A binder for this site on the Pvc16 N-terminal domain-containing protein from Cyanobacteriota faced a problem of mixed chemistry. The target's helices presented greasy side chains such as Leu106, Leu109 and Ile113 beside the charged Asp103, Lys107 and Glu114, while neighboring strands and loops added Leu143, Thr145 and Phe165. Covering nonpolar surface is generally favorable, but any polar group that loses its water in the process needs a new partner. All structures and binding outcomes described here came from prediction, and none was measured.

The target sequence was: MIYDALKLMQVALQNYIKEVEQTLDSSQDIVILDNIAMAEELGGNRSNMNERIVMSLVNLEEETTLKNSPNYHMVNGRTIYQNPPISLNLFVLFSVLHSEQYDTALKRLARVIEFFQWQREFSFTTTPGPNGLSKDVRVLPDLYTLTFDQLNHLWGALGGKQVPFVMYRTRMVMLDAQKLQSEGEPIRERVLK

The starting minibinder was: SSSFSEEPRNMKRLLELLADRRVDEARRFLARVDFSPQMRQAAEMYIRGGAEHLERRRRRRRQ

Structure prediction before any mutation:
């Protein structure tokens, strides 16, 4: 689930940047999903990390505001029980490593912001598990930043190197997809709005 | 709250100015737009990085 959400964002962002830079025909990845500390350490020996946007999940937390919602509601005079939505906040860092092209790094980071201003939401349905149930997932990135203290801790793990970055707090909302819709009355538009 | 809804657009513009090496314009832009405290700290960090990069390029070309 988390990997699928991050991968969906990575592919969409990459396609956007390749389109804007007119490199759609290139097979070279320009957005890499990886741990930033590992990418920095191996950058000289792993040239695929240099000049690329490294997309890293740096923190994860559960969103508590939806836990207090009722697990039932009325549709056509019937009581329908539905599990409360589960929300995760994914803290996703977009950074450019090992660049003597500071100008290009900042331009690409500006393109990250531009893309998520235009593409504000992603969605997918999970592959059914062993019980045959799927989840509907909404992914809602929002521009965010860390305090200087938090940044210093992050860059300390990278040997003190500061790299240009932008960060997104990405809310991932998960609902059970099928159990309640089998009654012929869709809930999705009324619950999610 | 609603005064910060323009933060993504403003940060994008700031990064674009710095990418074009227009550091003084970036400083003036920062002075006239609203950012949350954390986002202002990030913007100031980018301006410092841009200024350092521009100074490094000027020294290399003169030597």
């Amino acid at each position: 689930m988390i990997y699928d959400a991050l991968k969906l964002m990575q592919v969409a962002l990459q396609n956007y940047i390749k389109e804007v830079e007119q490199t759609l025909d290139s097979s070279q990845d320009i957005v890499i999903l990886d741990n930033i500390a590992m990418a920095e350490e191996l950058g000289g020996n792993r040239s695929n990390m240099n000049e690329r946007i490294v997309m890293s999940l740096v923190n994860l937390e559960e969103e508590t505001t939806l836990k207090n919602s009722p697990n039932y509601h009325m549709v056509n005079g019937r009581t329908i029980y539905q599990n409360p939505p589960i929300s995760l906040n994914l803290f996703v860092l977009f950074s450019v490593l090992h660049s003597e092209q500071y100008d290009t790094a900042l331009k690409r980071l500006a393109r990250v912001i531009e893309f998520f201003q235009w593409q504000r939401e992603f969605s997918f349905t999970t592959t059914p598990g062993p019980n045959g149930l799927s989840k509907d997932v909404r992914v809602l990135p929002d521009l965010y930043t860390l305090t200087f203290d938090q940044l210093n801790h992050l860059w300390g793990a990278l040997g003190g190197k500061q790299v240009p970055f932008v960060m997104y707090r990405t809310r991932m909302v998960m609902l059970d997809a099928q159990k309640l819709q089998s009654e012929g009355e869709p809930i999705r538009e009324r619950v999610l709005k | 709250s609603s005064s910060f809804s323009e933060e993504p657009r403003n940060m994008k513009r700031l990064l674009e100015l710095l990418a074009d090496r227009r550091v003084d314009e970036a400083r003036r832009f920062l002075a006239r737009v609203d950012f949350s405290p954390q986002m202002r700290q990030a913007a100031e960090m980018y301006i410092r990085g841009g200024a350092e990069h521009l100074e490094r390029r000027r020294r290399r070309r003169r030597q």

The binder had 63 residues and met the site mainly through its first and third helices. Every residue numbered 100 or above belongs to the target. Each design was made from the template, meaning the best design up to that point, which at first was the starting sequence.

The first design modeled M45I, and the swap appeared to impair predicted binding. Met45, in the binder's third helix, had rested against the target's Phe165. Ile45 touched Trp155 instead, and the binder's Met39 lost its contact with Tyr144. Isoleucine is also hydrophobic, but it is shorter than methionine and branches next to the backbone, so its shape may have suited this spot less well. The template was unchanged.

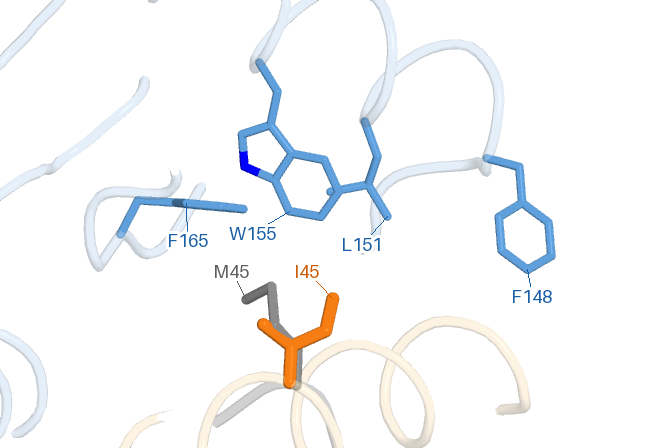
The M45I swap is shown with target residues Phe148, Leu151, Trp155 and Phe165, with the old side chain in gray, the new one in orange and the target's residues in blue. Only one of the repeated predictions is pictured each time, with dashes for its possible hydrogen bonds; only those that persist from model to model count as bonds in the text.

In the H53V design, the predicted bond with the target was about as strong as in the template. His53, farther along the third helix, lay against the target's Tyr102, and valine did the same. Since a small aliphatic group could stand in for the imidazole ring, this contact probably did not depend on histidine's polar atoms. The swap was not adopted.

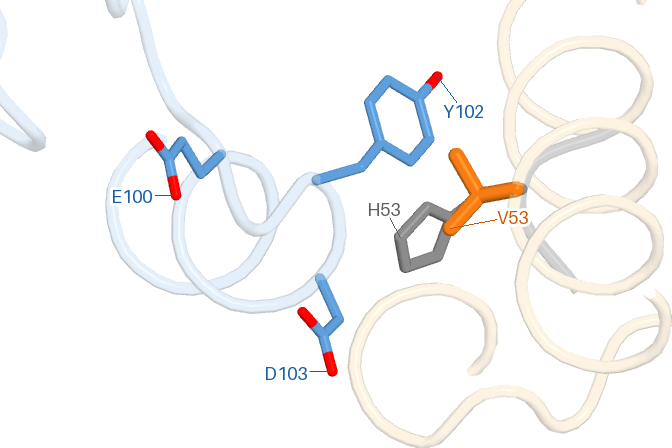
The H53V swap is shown with target residues Glu100, Tyr102 and Asp103.

The K12H design was predicted to engage the target about as strongly as the template did. Lys12, in the first helix, lay along the target's Ile113 and Glu114 and formed a salt bridge with the latter. Histidine kept both neighbors, added Ala110 and made a hydrogen bond to Glu114 in place of the salt bridge, while the binder's Arg21 lost its packing against Asp103. A full positive charge therefore seemed dispensable at position 12. With nothing gained overall, the template kept its lysine.

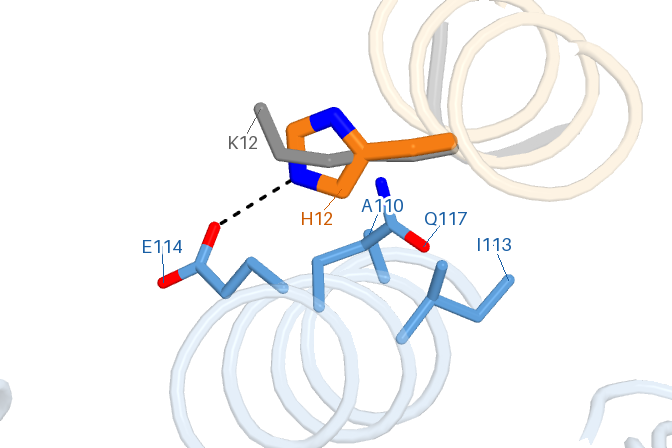
The K12H swap is shown with target residues Ala110, Ile113, Glu114 and Gln117.

A design combining L18S and Q41Y was expected, if tested, to come out far behind the template. Leu18 in the first helix had covered the target's Leu106, and Gln41 in the third had leaned on Phe148. The new design could not be placed reliably on the target, so there were no new contacts to read. Serine may have given up useful nonpolar packing, or tyrosine may have been too bulky, but the two effects could not be separated. Neither swap was kept.

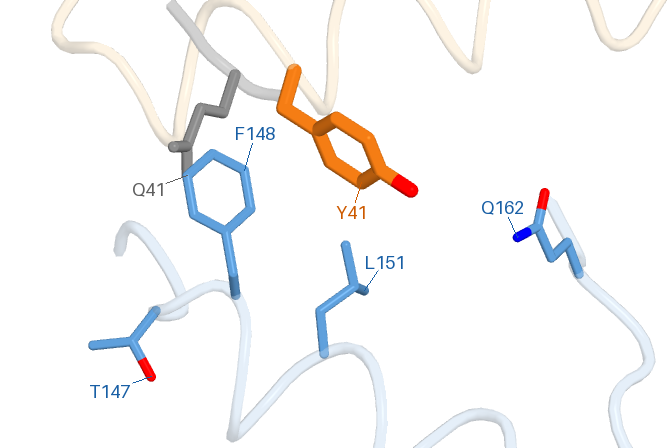
The Q41Y swap is shown with target residues Thr147, Phe148, Leu151 and Gln162.

What A42G and M45L together did to predicted binding was weaken it. Both positions lay in the third helix, where residue 42 only grazed the target's Thr145, whether as alanine or as glycine. Leu45 touched Leu151 instead of Phe165, and the binder's Gln38 gained a hydrogen bond to the backbone of Thr145. As with M45I, a branched replacement had left Phe165, which may have been part of the cost. Glycine also tends to destabilize a helix, however, so either swap could have been responsible. Both were dropped.

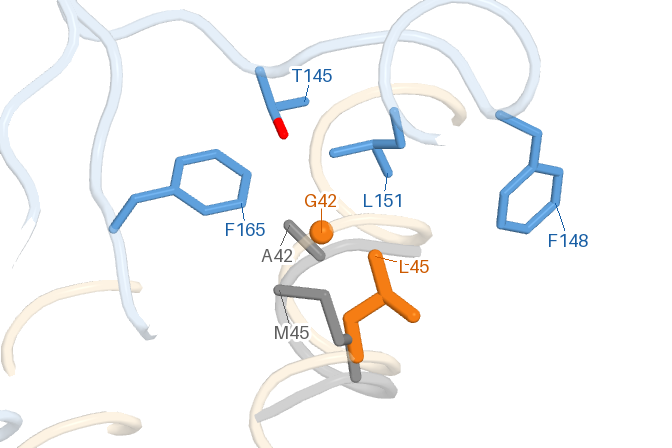
The M45L and A42G swaps are shown with target residues Thr145, Phe148, Leu151 and Phe165.

The effect of M11Q with G50S on computed binding was strongly negative. In the first helix, Gln11 kept methionine's contact with the target's Ile113 and also reached Leu143. In the third, Ser50 settled against Tyr102, which glycine had only brushed. Meanwhile the binder's Met39 came away from both Leu143 and Tyr144. New contacts are not necessarily favorable ones: a polar amide between two greasy side chains may have paid a price for shedding water, although Ser50 could also have contributed. The template stayed as it was.

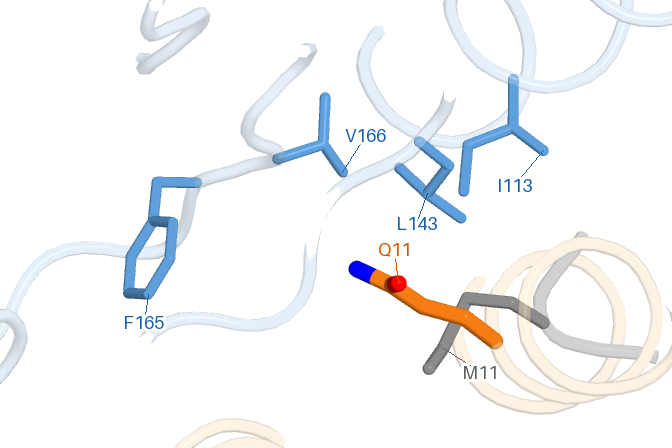
The M11Q swap is shown with target residues Ile113, Leu143, Phe165 and Val166.

The next design modeled A19F with R21E, and the pair appeared to impair predicted binding severely. Ala19 in the first helix had fitted against the target's Leu106 and Lys107, and Arg21 in the following loop had formed a salt bridge with Asp103. No dependable bound arrangement emerged after the swaps. A phenyl ring might not have fitted where a methyl group had been, and glutamate would have set one negative charge near another. Either could explain the result, and neither swap was retained.

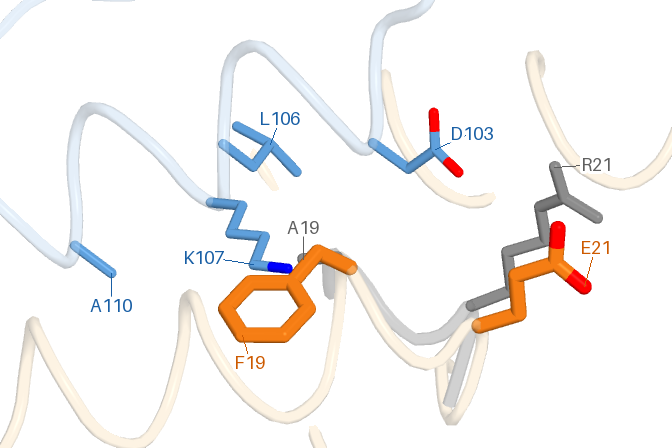
The A19F and R21E swaps are shown with target residues Asp103, Leu106, Lys107 and Ala110.

In the design carrying L18G and R48K, the predicted bond with the target was much weaker than in the template. Leu18 had been in contact with the target's Leu106, whereas Arg48 in the third helix had no consistent partner across the interface. The new design's position on the target was too uncertain to interpret. Two designs that stripped away Leu18 had now fared very badly, which suggested that its nonpolar bulk mattered, though each carried a second swap. This pair was discarded too.

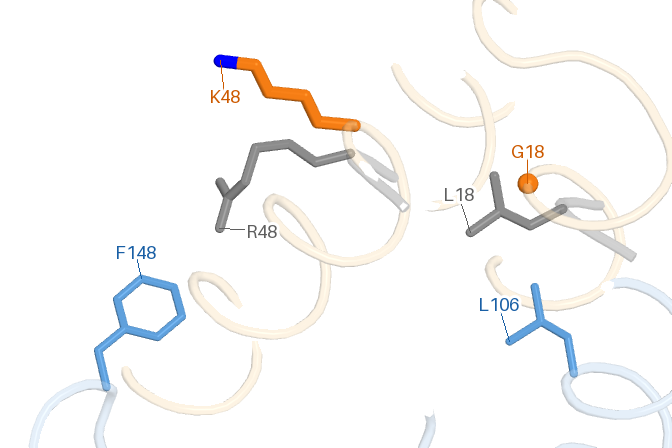
The L18G and R48K swaps are shown overlaid on the template's pose, with target residues Leu106 and Phe148.

The L15M design was predicted to engage the target less strongly than the template did. Leu15, in the first helix, sat on the target's Leu109 and Ala110. Methionine kept these and also reached Leu106, Ile113 and Val166, while the binder's Arg21 lost its packing against Asp103. The wider reach did not explain the decline. One possibility was that holding a flexible methionine still cost more than its extra contacts returned. Leucine stayed in the template.

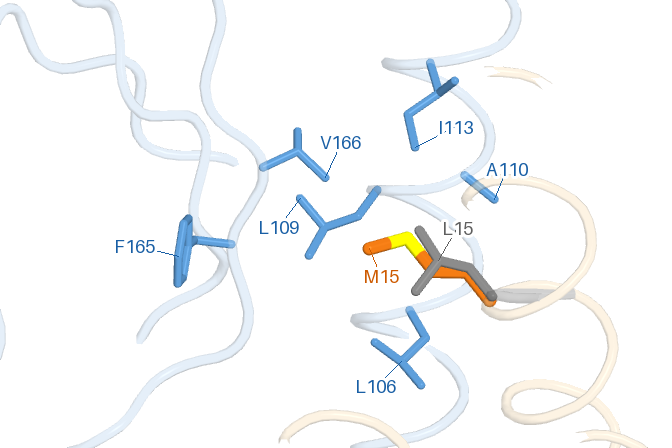
The L15M swap is shown with target residues Leu106, Leu109, Ala110, Ile113, Phe165 and Val166.

If tested, the A19D design was expected to fall far behind the template. Alanine's methyl group had nestled against the target's Leu106 and Lys107, and with aspartate there was no trustworthy model of the complex. The nearby lysine might look like a partner for an acid, but a carboxylate is costly to bury beside leucine. This single swap showed that position 19 was sensitive in its own right, and a need for something small and nonpolar would fit the earlier A19F design as well. Ala19 remained.

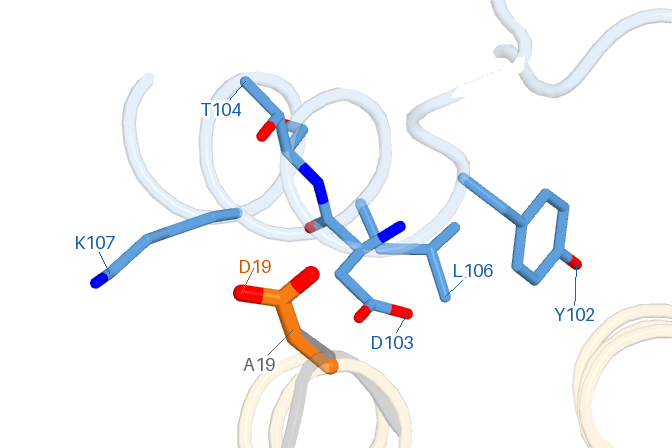
The A19D swap is shown overlaid on the template's pose, with target residues Tyr102, Asp103, Thr104, Leu106 and Lys107.

What M39R did to modeled binding was weaken it greatly. Met39, in the third helix, had stretched across the target's Leu143, Tyr144 and Thr145. Arginine made hydrogen bonds to Thr145 and to the backbone of Leu143, but it packed only against Thr145. Such bonds largely replace ones already made with water, so they probably could not repay the loss of nonpolar contact. The template kept Met39.

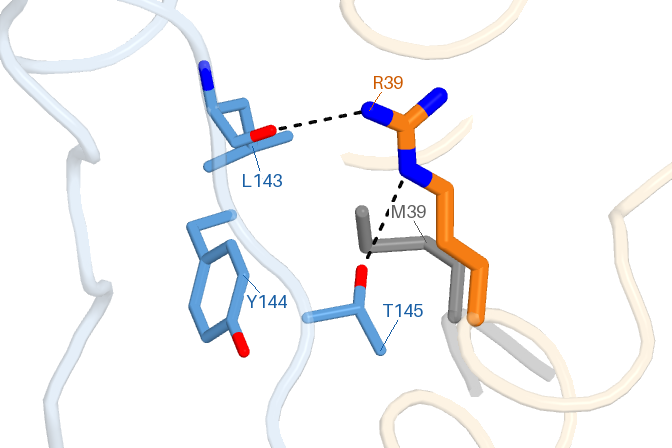
The M39R swap is shown with target residues Leu143, Tyr144 and Thr145.

The effect of L15M with E16Q on predicted binding was sharply negative. Met15 again kept the target's Leu109 and Ala110 and extended to Ile113 and Val166. Its first-helix neighbor at position 16 only skimmed Ala110, before and after, and the binder's Ala19 lost contact with Leu106. The drop was larger than with L15M alone, hinting that Glu16's charge was useful in a way its slight direct contact did not reveal. Neither swap went forward.

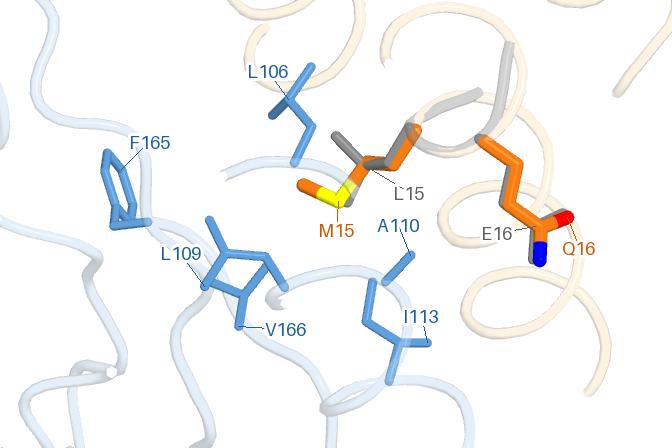
The L15M and E16Q swaps are shown with target residues Leu106, Leu109, Ala110, Ile113, Phe165 and Val166.

The next design modeled Y46F, and the swap appeared to enhance predicted binding. Tyr46, in the third helix, had made one hydrogen bond through its own backbone to the target's Tyr102 and another to the backbone of Phe165. Phenylalanine, lacking the hydroxyl, kept only the first, but its ring now packed against Leu106, Leu109 and Pro164. Elsewhere the binder's Gln38 gained contact with Thr145, and Met45 left Phe165, so that contact was evidently not essential. Removing the hydroxyl may have freed the ring to settle into a nonpolar patch. This design became the template.

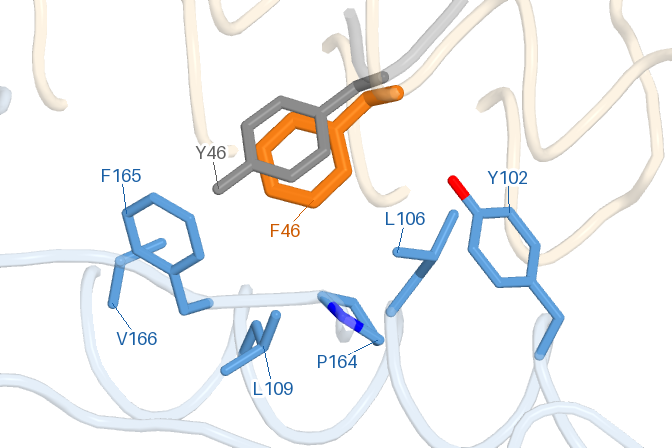
The Y46F swap is shown with target residues Tyr102, Leu106, Leu109, Pro164, Phe165 and Val166.

In the design adding K12Q and A42L, the predicted bond with the target was stronger than in the new template. Gln12 gave up lysine's salt bridge with the target's Glu114 and its contact with Ala110, but stayed against Ile113 and Glu114 and made a hydrogen bond to Gln117. Leu42 reached Phe165, whereas alanine had merely grazed Thr145. The binder also gained a hydrogen bond from the Arg9 backbone to Gln117 and a contact between Leu15 and Leu106, while Gln38 left Thr145. Better polar pairing, renewed cover for Phe165 or both may have helped, since neither swap was tried alone. Both joined Y46F in the template.

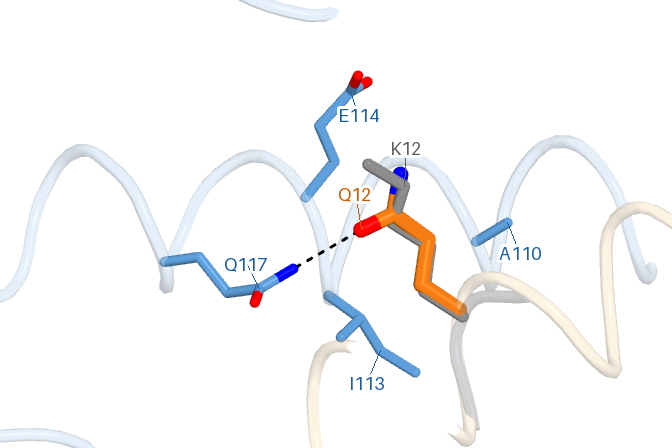
The K12Q swap is shown with target residues Ala110, Ile113, Glu114 and Gln117.

The design with E7Y and E16K was predicted to engage the target far less strongly than the template did. In the first helix, Glu7 had scarcely reached the target's Leu143, and Tyr7 found no steady partner. Glu16 had only brushed Ala110, whereas Lys16 formed a salt bridge with Glu114 but also approached the positive Arg111. The binder's Pro37 and Gln41 gained contacts with Phe148 and Leu151 respectively, yet Met39 lost Leu143 and Tyr144, and Phe46 lost Leu106. A preference for negative charge near Arg111 would fit both this design and the one with E16Q, although neither changed position 16 alone. The swaps were not kept.

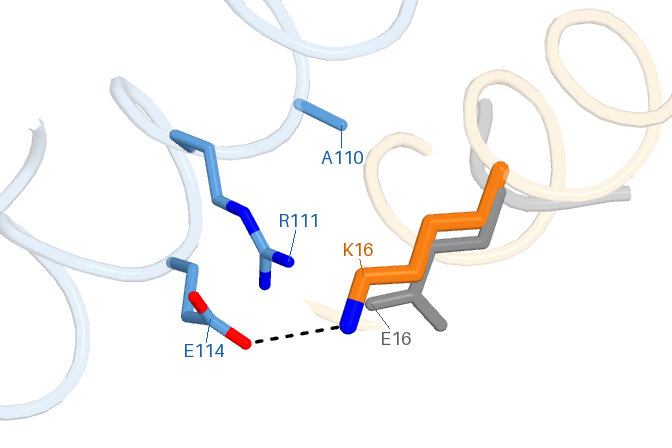
The E16K swap is shown with target residues Ala110, Arg111 and Glu114.

The best design overall carried K12Q, A42L and Y46F. It was predicted to bind better than the starting sequence, and its interface was modeled with confidence.

Its sequence was: SSSFSEEPRNMQRLLELLADRRVDEARRFLARVDFSPQMRQLAEMFIRGGAEHLERRRRRRRQ

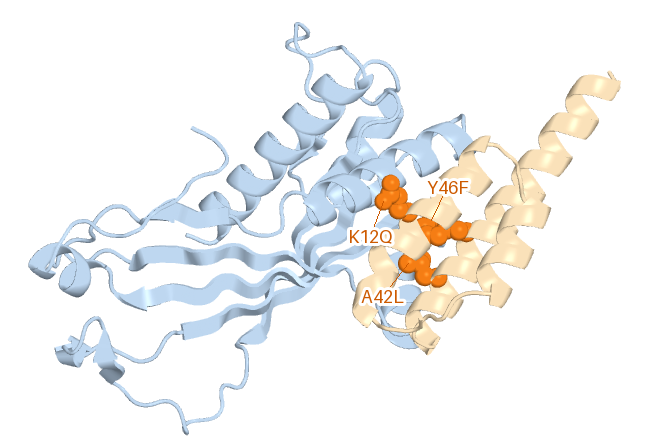
The whole final complex is shown with the target in pale blue, the binder in pale orange and the side chains that differ from the start as orange spheres.

The predictions favored a binder with well-fitted nonpolar side chains on both contacting helices. On the first, that meant Met11 against the target's Ile113, leucine rather than methionine at 15, Leu18 over Leu106 and a small alanine at 19. On the third, it meant Met39 across Leu143 to Thr145, methionine rather than a branched residue at 45, and phenylalanine at 46 against Leu106, Leu109 and Pro164. Leu42 on Phe165 and Gln12 bonded to Gln117 were favored as a pair. Around this core, the best design kept Arg21 paired with Asp103 and an acid at 16, although the evidence for both came from combined swaps, while position 12 tolerated histidine and position 53 valine. The predictions argued most clearly against aspartate at 19 and arginine at 39, and more tentatively against shrinking Leu18, making position 11 polar or placing like charges near the target's Asp103 and Arg111. An added hydrogen bond or salt bridge did not rescue the designs in which Met39 lost its nonpolar packing.